Engineer: The starting design is a 92-residue minibinder against ribonuclease P protein subunit p14.

Target sequence: MPAPATSYERIVYKNPSEYHYMKVHLEFQDGGVGLTAAQFKQLLISALKDLFGEVDAALPLDVLTYEEKTLSAILRICSSGLVKLWSSLTLLGSYKGKNCAFRVIQVSPFLLALSGNSRELVLN

Starting design: GYKERLEQLAEVLAYIFRLIKEAVEEYGDEEEVEEYVEIAVRIVKKFAERLGVILSDEFEEQFEAFIEIIEEFAEMIEEFEEERRRRARRHQ

Here is the predicted structure of the unmutated complex.
Amino acid sequence: MPAPATSYERIVYKNPSEYHYMKVHLEFQDGGVGLTAAQFKQLLISALKDLFGEVDAALPLDVLTYEEKTLSAILRICSSGLVKLWSSLTLLGSYKGKNCAFRVIQVSPFLLALSGNSRELVLN
Amino acid sequence: GYKERLEQLAEVLAYIFRLIKEAVEEYGDEEEVEEYVEIAVRIVKKFAERLGVILSDEFEEQFEAFIEIIEEFAEMIEEFEEERRRRARRHQ
């Protein structure tokens, strides 16, 4: 059913230089670890603090979607904070003593590019 | 595994180097360039610390290439600073 999407249209047509979007997946070596949305966001913040300290880690960061079963999310960050966020996720190695790693699947200034792009072949 | 993390590290570093190149080419924004170089160096140091520097032939080649790129950017920053000093002297 089609629905009017005034907010969605504004997001789509807004100049993306203000924000960047990241599609990410958190993987645990041993599996079976679940995180709530709040725990997932806290992990992102902790990763930023671990690499850059509390002052430099105070960046606007939103978790736009979060799928608890797959530990997958779409994140929004101001464009000036993208390098810091991406670096922090890449270097993360553990959560509460359990080995893990983020897989950054896609980075784009356009939200629709994340939902519209074919996965692996495009990212090569 | 380590191979997947090396590939992700390479992707982040490649992105950072593109940003450095653009910042140098557009305006020579010294503050922005210095910030990205510092982040790149910090990432490499953290990665080496966490992995204990287990070097394979492939990793060693990529690591040396990365160090050379960082050194090239340090030289570009130095040239930018020298050009700025020359311009300041000429206006005295």

How does it sit?

Analyst: All structures and outcomes here come from a prediction model, and real binding may differ. The binder uses its first two helices. From helix 1, Val12, Tyr15 and Ile16 cover a patch formed by the target's Leu82, Val83, Trp86 and Thr90, while Arg5 hydrogen-bonds to the target backbone at Leu91 and Leu92.

From helix 2, Ile39, Arg42, Ile43, Lys46 and Phe47 lie across the target's Leu51, Phe52, Val83, Ser87 and Leu91. The binder's Glu35 and Arg50 form salt bridges with the target's Lys84 and Asp50, respectively.

Engineer: Take that as the working design. What does Y15M do in helix 1?

Analyst: It is expected to reduce affinity. The binder's Tyr15 rests against the target's Leu82, Val83 and Trp86, and with methionine the model finds no reliable placement. A flexible chain may be a poor substitute for a broad ring on this hydrophobic patch.

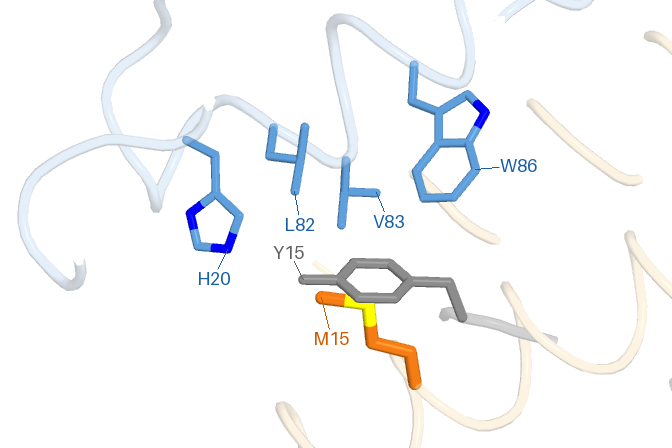
Y15M beside the target's Leu82, Val83 and Trp86, with the old side chain gray, the new one orange and target residues blue. Throughout, dashed lines are the polar contacts of just the one model drawn; the description keeps to bonds found in a majority of the models.

Engineer: What about Q8N/V12L/E72R?

Analyst: The set is predicted to be tolerated, with no clear gain. In helix 1, Gln8 only grazes the target, whereas Asn8 hydrogen-bonds to its backbone at Phe102 and Val104. Leu12 keeps the target's Trp86 but trades Thr90 for Ser87. Position 72, in helix 3, stays out of contact. The new bonds bring no net benefit, so the working design is unchanged.

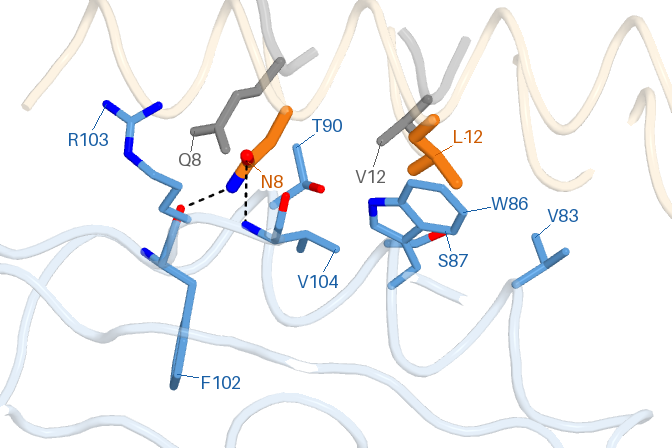
Q8N and V12L near the target's Trp86, Ser87, Thr90, Phe102 and Val104.

Engineer: And E11N, also in helix 1?

Analyst: Affinity is expected to stay about the same. Both side chains merely brush the target's Trp86, so the charge here seems dispensable. The binder's Val12 loses touch with the target's Thr90 at no evident cost.

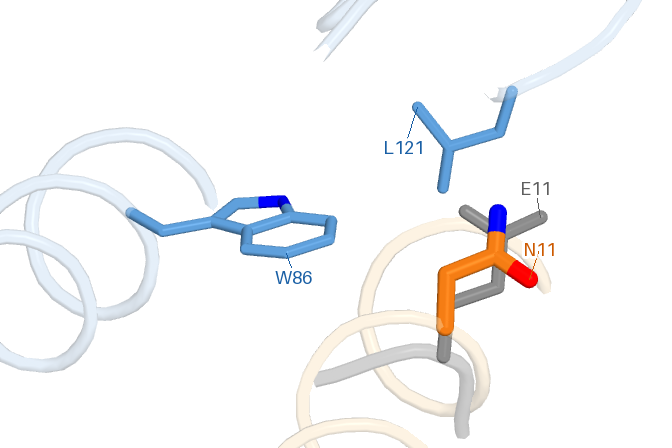
E11N with the target's Trp86 and Leu121.

Engineer: How does R5Q/L9V/K46A fare?

Analyst: The predicted effect is neutral. Gln5 gives up the arginine's bonds to the target backbone, and Ala46 in helix 2 loses most of the lysine's contact with the target's Leu51 and Leu91. Meanwhile Val9 settles against the target's Thr90 as the binder's Val12 leaves it. Either the lost contacts matter little or the changes offset one another.

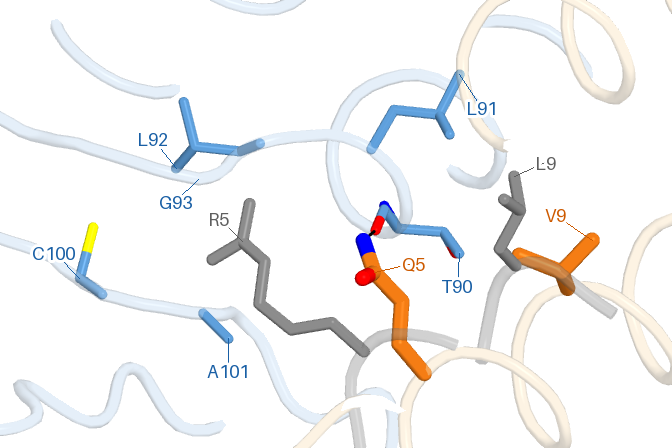
R5Q and L9V near the target's Thr90, Leu91 and Leu92.

Engineer: What happens with R5S/I16Y/L19K, all in helix 1?

Analyst: This candidate is expected to be a much weaker binder, and its position on the target is uncertain. Serine is probably too short for Arg5's backbone bonds. Ile16 lies against the target's Val83 and Leu19 just reaches it, so a bulky ring and a charge may suit that greasy spot poorly. No single mutation can be blamed.

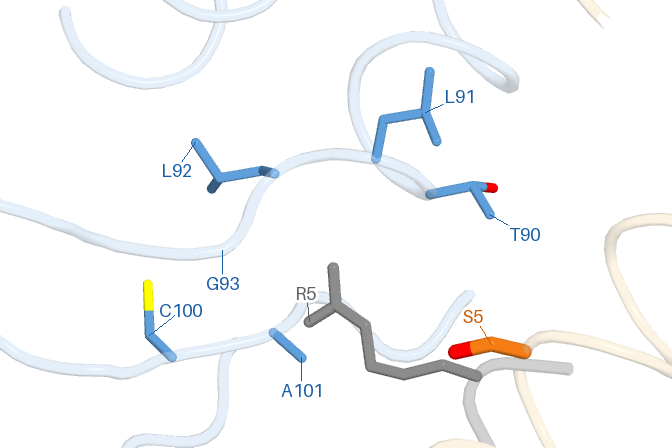
R5S with the target's Thr90, Leu91, Leu92 and Gly93.

Engineer: Suppose the mutation is Y15D.

Analyst: The predicted effect is negative, with no dependable docking. A short, charged aspartate is ill suited to covering the target's Leu82, Val83 and Trp86. Since methionine also falls short, the binder seems to need more than hydrophobicity here, perhaps the ring's shape.

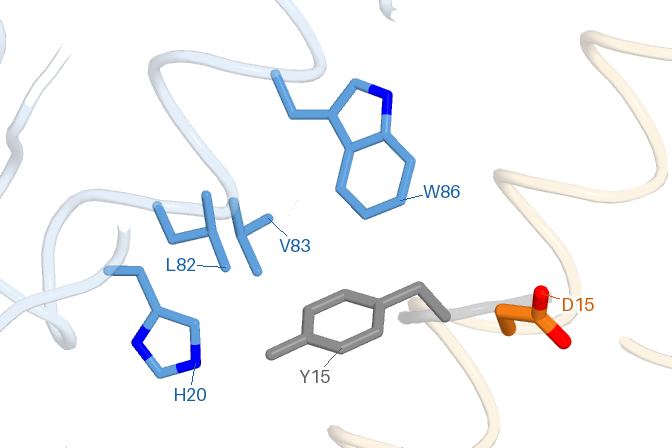
Y15D beside the target's Leu82, Val83 and Trp86.

Engineer: What does L9S do?

Analyst: It is predicted to be damaging, and the model cannot settle on a binding mode. The binder's Leu9 hardly meets the target's Thr90, so contacts explain little. Valine was accepted here alongside other mutations, which suggests that a nonpolar side chain helps support helix 1.

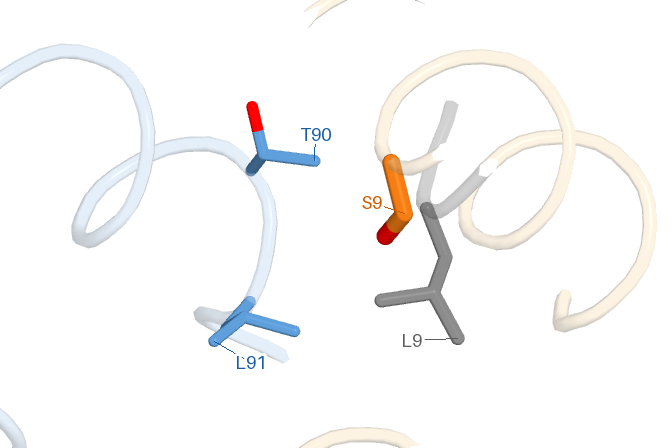
L9S near the target's Thr90 and Leu91.

Engineer: And L19Y, further along that helix?

Analyst: A weaker binder is expected, again without a trustworthy placement. The binder's Leu19 makes only glancing contact with the target's Val83. Tyrosine may crowd the edge of the interface or disturb the binder's own fold, but the contacts do not show which.

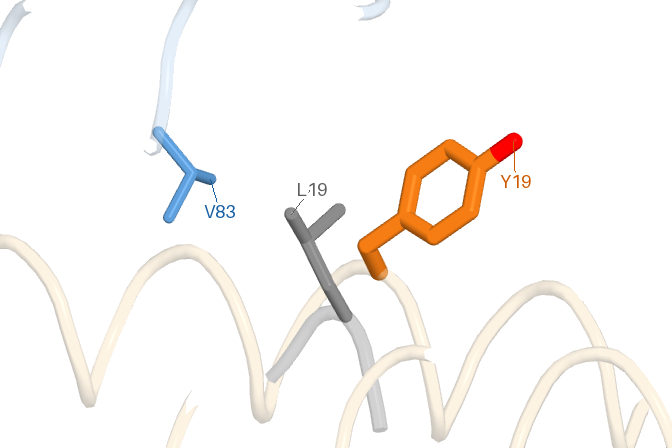
L19Y next to the target's Val83.

Engineer: What comes of V12M/K46I/F47W?

Analyst: The combination is expected to reduce affinity sharply, leaving the complex poorly defined. The binder's Val12 sits on the target's Trp86 and Thr90, Lys46 on its Leu51 and Leu91, and Phe47 on its Leu91. Longer, branched or bulkier replacements could overfill these sites, though their separate effects are unknown.

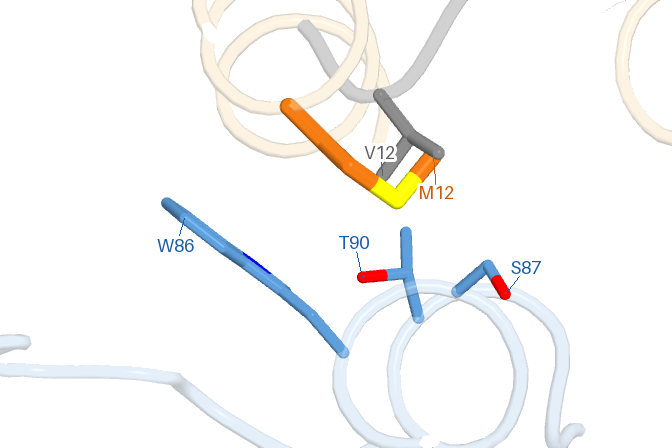
V12M with the target's Trp86, Ser87 and Thr90.

Engineer: How about I39Y in helix 2?

Analyst: It is predicted to be tolerated. Tyrosine keeps the isoleucine's contacts with the target's Phe52 and Val83 and also reaches Lys84, so there appears to be room. The binder's Glu4 and Gln8 gain polar links to the target's Arg103 and Thr90, while its Val12 leaves Thr90. With no net gain, the mutation is not kept.

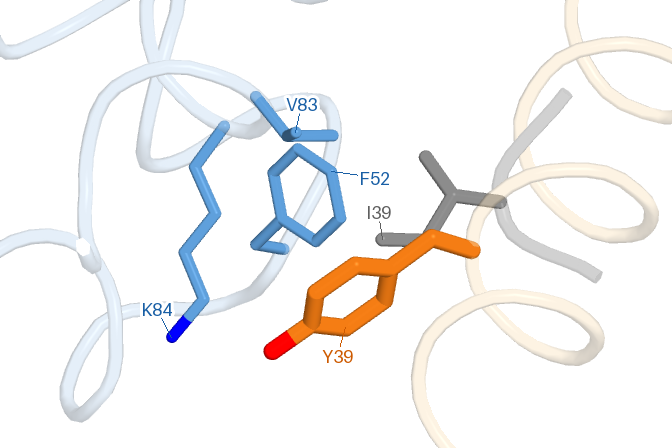
I39Y beside the target's Phe52, Val83 and Lys84.

Engineer: Does I69E, in helix 3, change anything?

Analyst: No real change in affinity is expected. Neither side chain makes lasting contact with the target, which probably explains why even a new charge passes unnoticed.

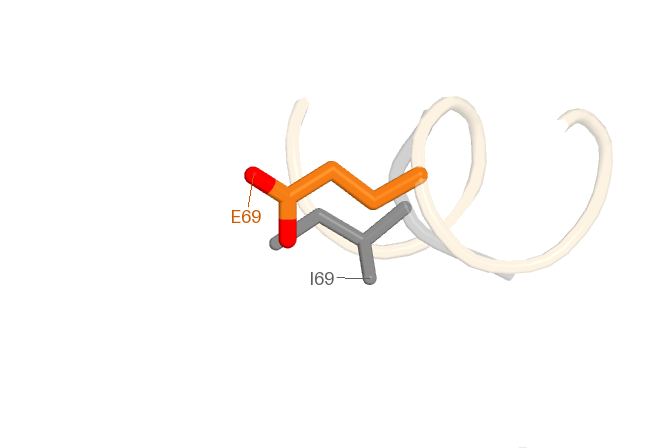
I69E, with no target residue near enough to be drawn.

Engineer: What about E35D in helix 2?

Analyst: The predicted effect is negligible. The shorter aspartate loses the salt bridge to the target's Lys84. Elsewhere, the binder's Glu4 pairs with the target's Arg103, and Gln8 bonds to the target's Thr90 as Val12 leaves it. The original bridge seems dispensable, or is compensated.

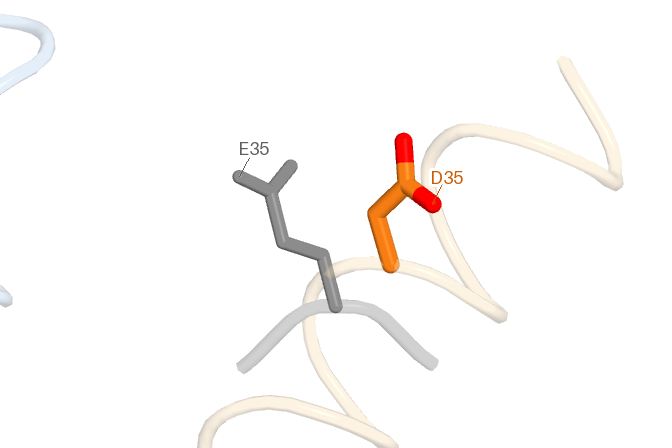
E35D, shown with no target residue in range.

Engineer: And L51Y, on the same helix?

Analyst: It is expected to enhance affinity greatly. The binder's Leu51 has no stable contact with the target, but tyrosine hydrogen-bonds to the target backbone at Leu91 and Gly93. The rigid ring probably carries its hydroxyl to groups that leucine can neither reach nor bond with. Although the binder's Val12 slips off the target's Thr90, this candidate becomes the working design.

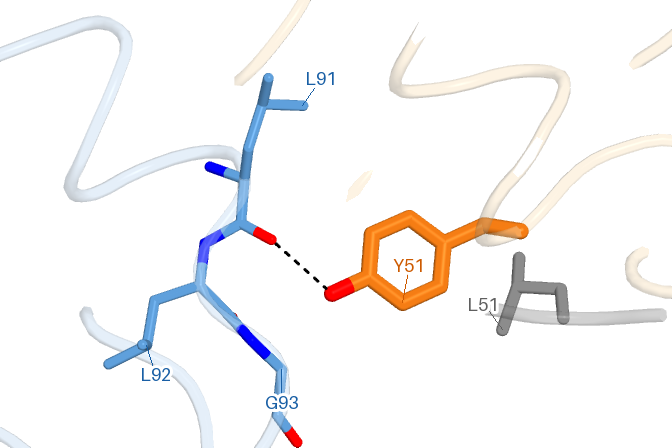
L51Y with the target's Leu91, Leu92 and Gly93.

Engineer: From there, what does Q8D/R42E/Y51L do?

Analyst: It is predicted to be severely damaging, with no convincing bound arrangement. In the working design, Gln8 bonds to the target backbone at Phe102 and Val104, and aspartate lacks its hydrogen-donating amide. Glu42 reverses the charge of an arginine lying on the target's Leu51 and Phe52. Reverting the binder's Tyr51 removes the hydroxyl and likely accounts for part of the loss. The working design stands.

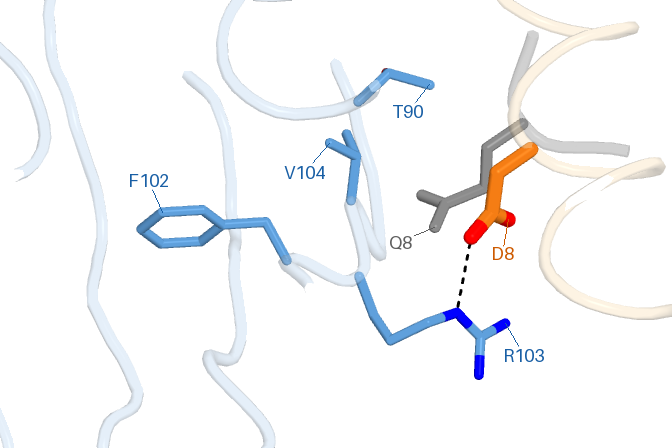
Q8D near the target's Thr90, Phe102, Arg103 and Val104.

Engineer: How does G1M/R5K/I39D compare?

Analyst: This candidate is expected to be a stronger binder. At the binder's N-terminus, where glycine held nothing, Met1 nestles against the target's Gln29, Cys100 and Ala101. Lys5 bonds to the target backbone at Thr90 and Leu92, where arginine had been using Leu92 and Cys100. Asp39 exchanges nonpolar contact for a salt bridge with the target's Lys84.

The binder's Gln8 also engages the target's Thr90, although Arg42 loses a backbone bond and Ile43 leaves the target's Leu91. The credit cannot be divided, and all three mutations enter the working design.

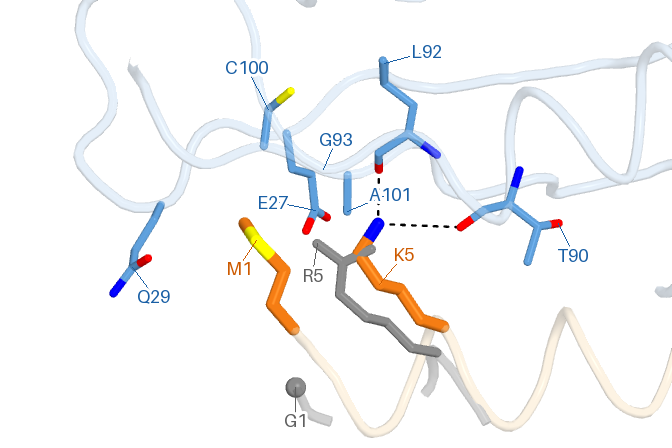
R5K and G1M among the target's Gln29, Thr90, Leu92, Cys100 and Ala101.

Engineer: What is the effect of Y15F/E25K/Y27G?

Analyst: The predicted effect is strongly negative. Phe15 still covers the target's Leu82, Val83 and Trp86, and position 25 in helix 1 touches nothing either way. Gly27 removes a faint contact with the target's Lys14 and may loosen the binder's loop. The binder's Gln8 also loses the target's Thr90 and Arg103. These changes do not clearly explain so large a drop, and the missing hydroxyl at 15 cannot be singled out.

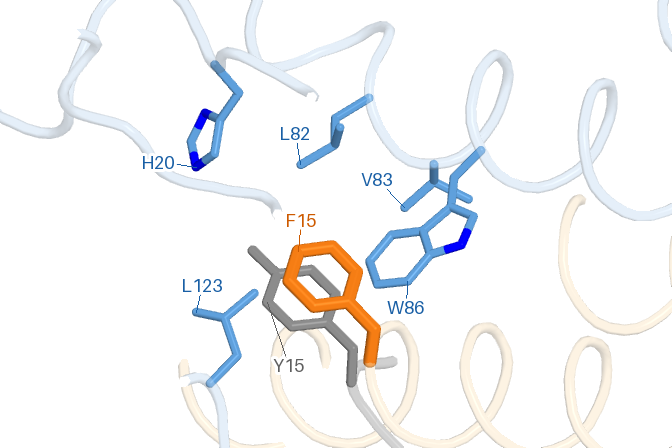
Y15F beside the target's His20, Leu82, Val83, Trp86 and Leu123.

Engineer: And I43V, in helix 2?

Analyst: A much weaker binder is expected. Valine still meets the target's Ser87, but the binder's Met1 loses the target's Cys100 and its Gln8 loses Thr90. The missing methylene may change how the two helices seat together, an inference the local contact cannot confirm.

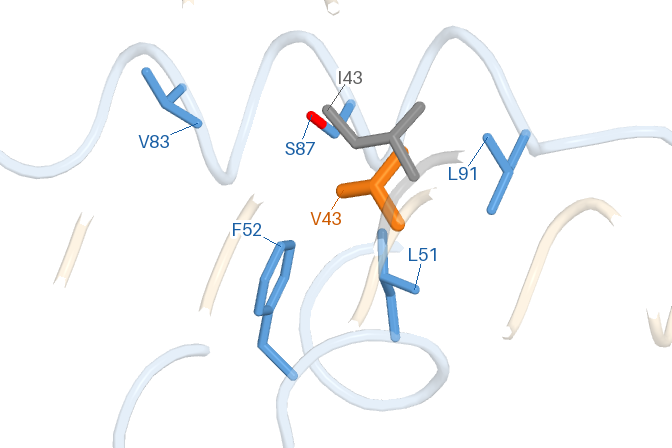
I43V with the target's Leu51, Phe52, Val83, Ser87 and Leu91.

Engineer: What does Q8N do by itself?

Analyst: It is predicted to be tolerated, without advantage. Asparagine still touches the target's Thr90 and bonds to its Phe102 backbone, but loses the Thr90 hydrogen bond and the contacts with Arg103 and Val104. The binder's Lys5 moves its backbone bonding to the target's Cys100. Either amide seems to serve, and Gln8 stays.

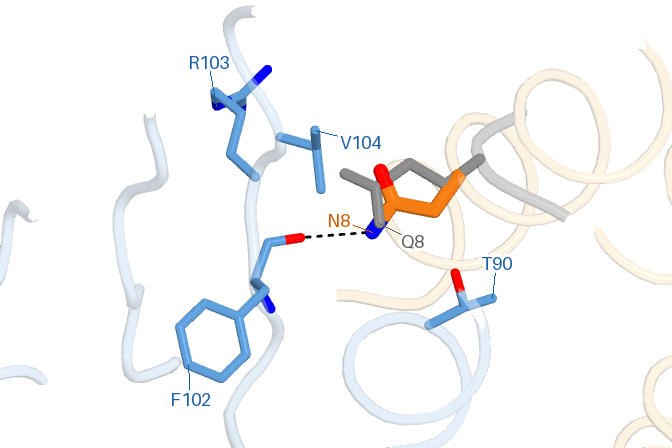
Q8N near the target's Thr90, Phe102, Arg103 and Val104.

Engineer: How does E26Y, in helix 1, fare?

Analyst: It is expected to reduce affinity. Neither residue holds on to the target, so the interface offers no explanation. An effect on the binder's own helix or charge is possible.

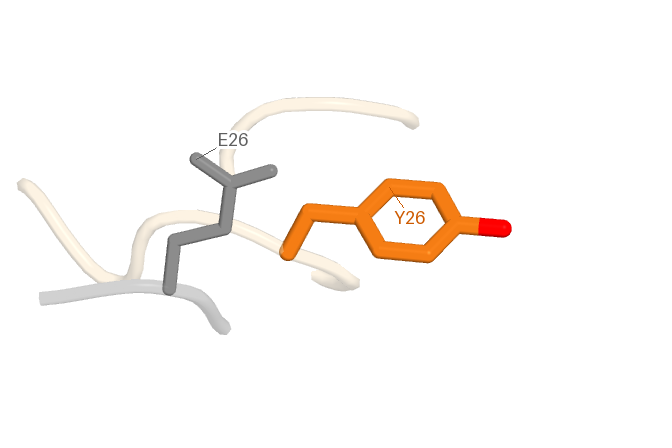
E26Y, with no target residue close enough to appear.

Engineer: Which design is best overall, and what does this target want?

Analyst: The best carries G1M/R5K/I39D/L51Y. It is expected to be a much stronger binder than the start, and its interface is modelled with confidence.

Final design: MYKEKLEQLAEVLAYIFRLIKEAVEEYGDEEEVEEYVEDAVRIVKKFAERYGVILSDEFEEQFEAFIEIIEEFAEMIEEFEEERRRRARRHQ

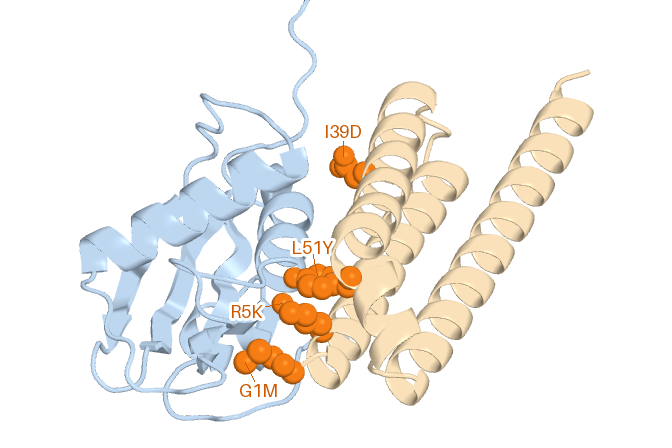
The whole final complex, with the target pale blue, the binder pale orange and the side chains that differ from the start as orange spheres.

Analyst: The predictions favor nonpolar cover for the target's helical face from Leu82 to Leu91, supplied by the binder's Val12, Tyr15, Ile16, Ile43 and Phe47. Around it they favor hydrogen bonds to the target backbone, most clearly from tyrosine at binder position 51 to Leu91 and Gly93. An amide at binder position 8 suits the target's strand at Phe102.

Met1, Lys5 and Asp39 are favored as a group. At the rim, the binder's Glu4, Asp39 and Arg50 pair with the target's Arg103, Lys84 and Asp50, though extra contacts do not always improve the prediction.

On the binder, the predictions argue against losing the ring at 15, shortening Ile43, or placing serine at 9 or tyrosine at 19 or 26. Those last positions make little or no contact with the target, yet still appear to matter.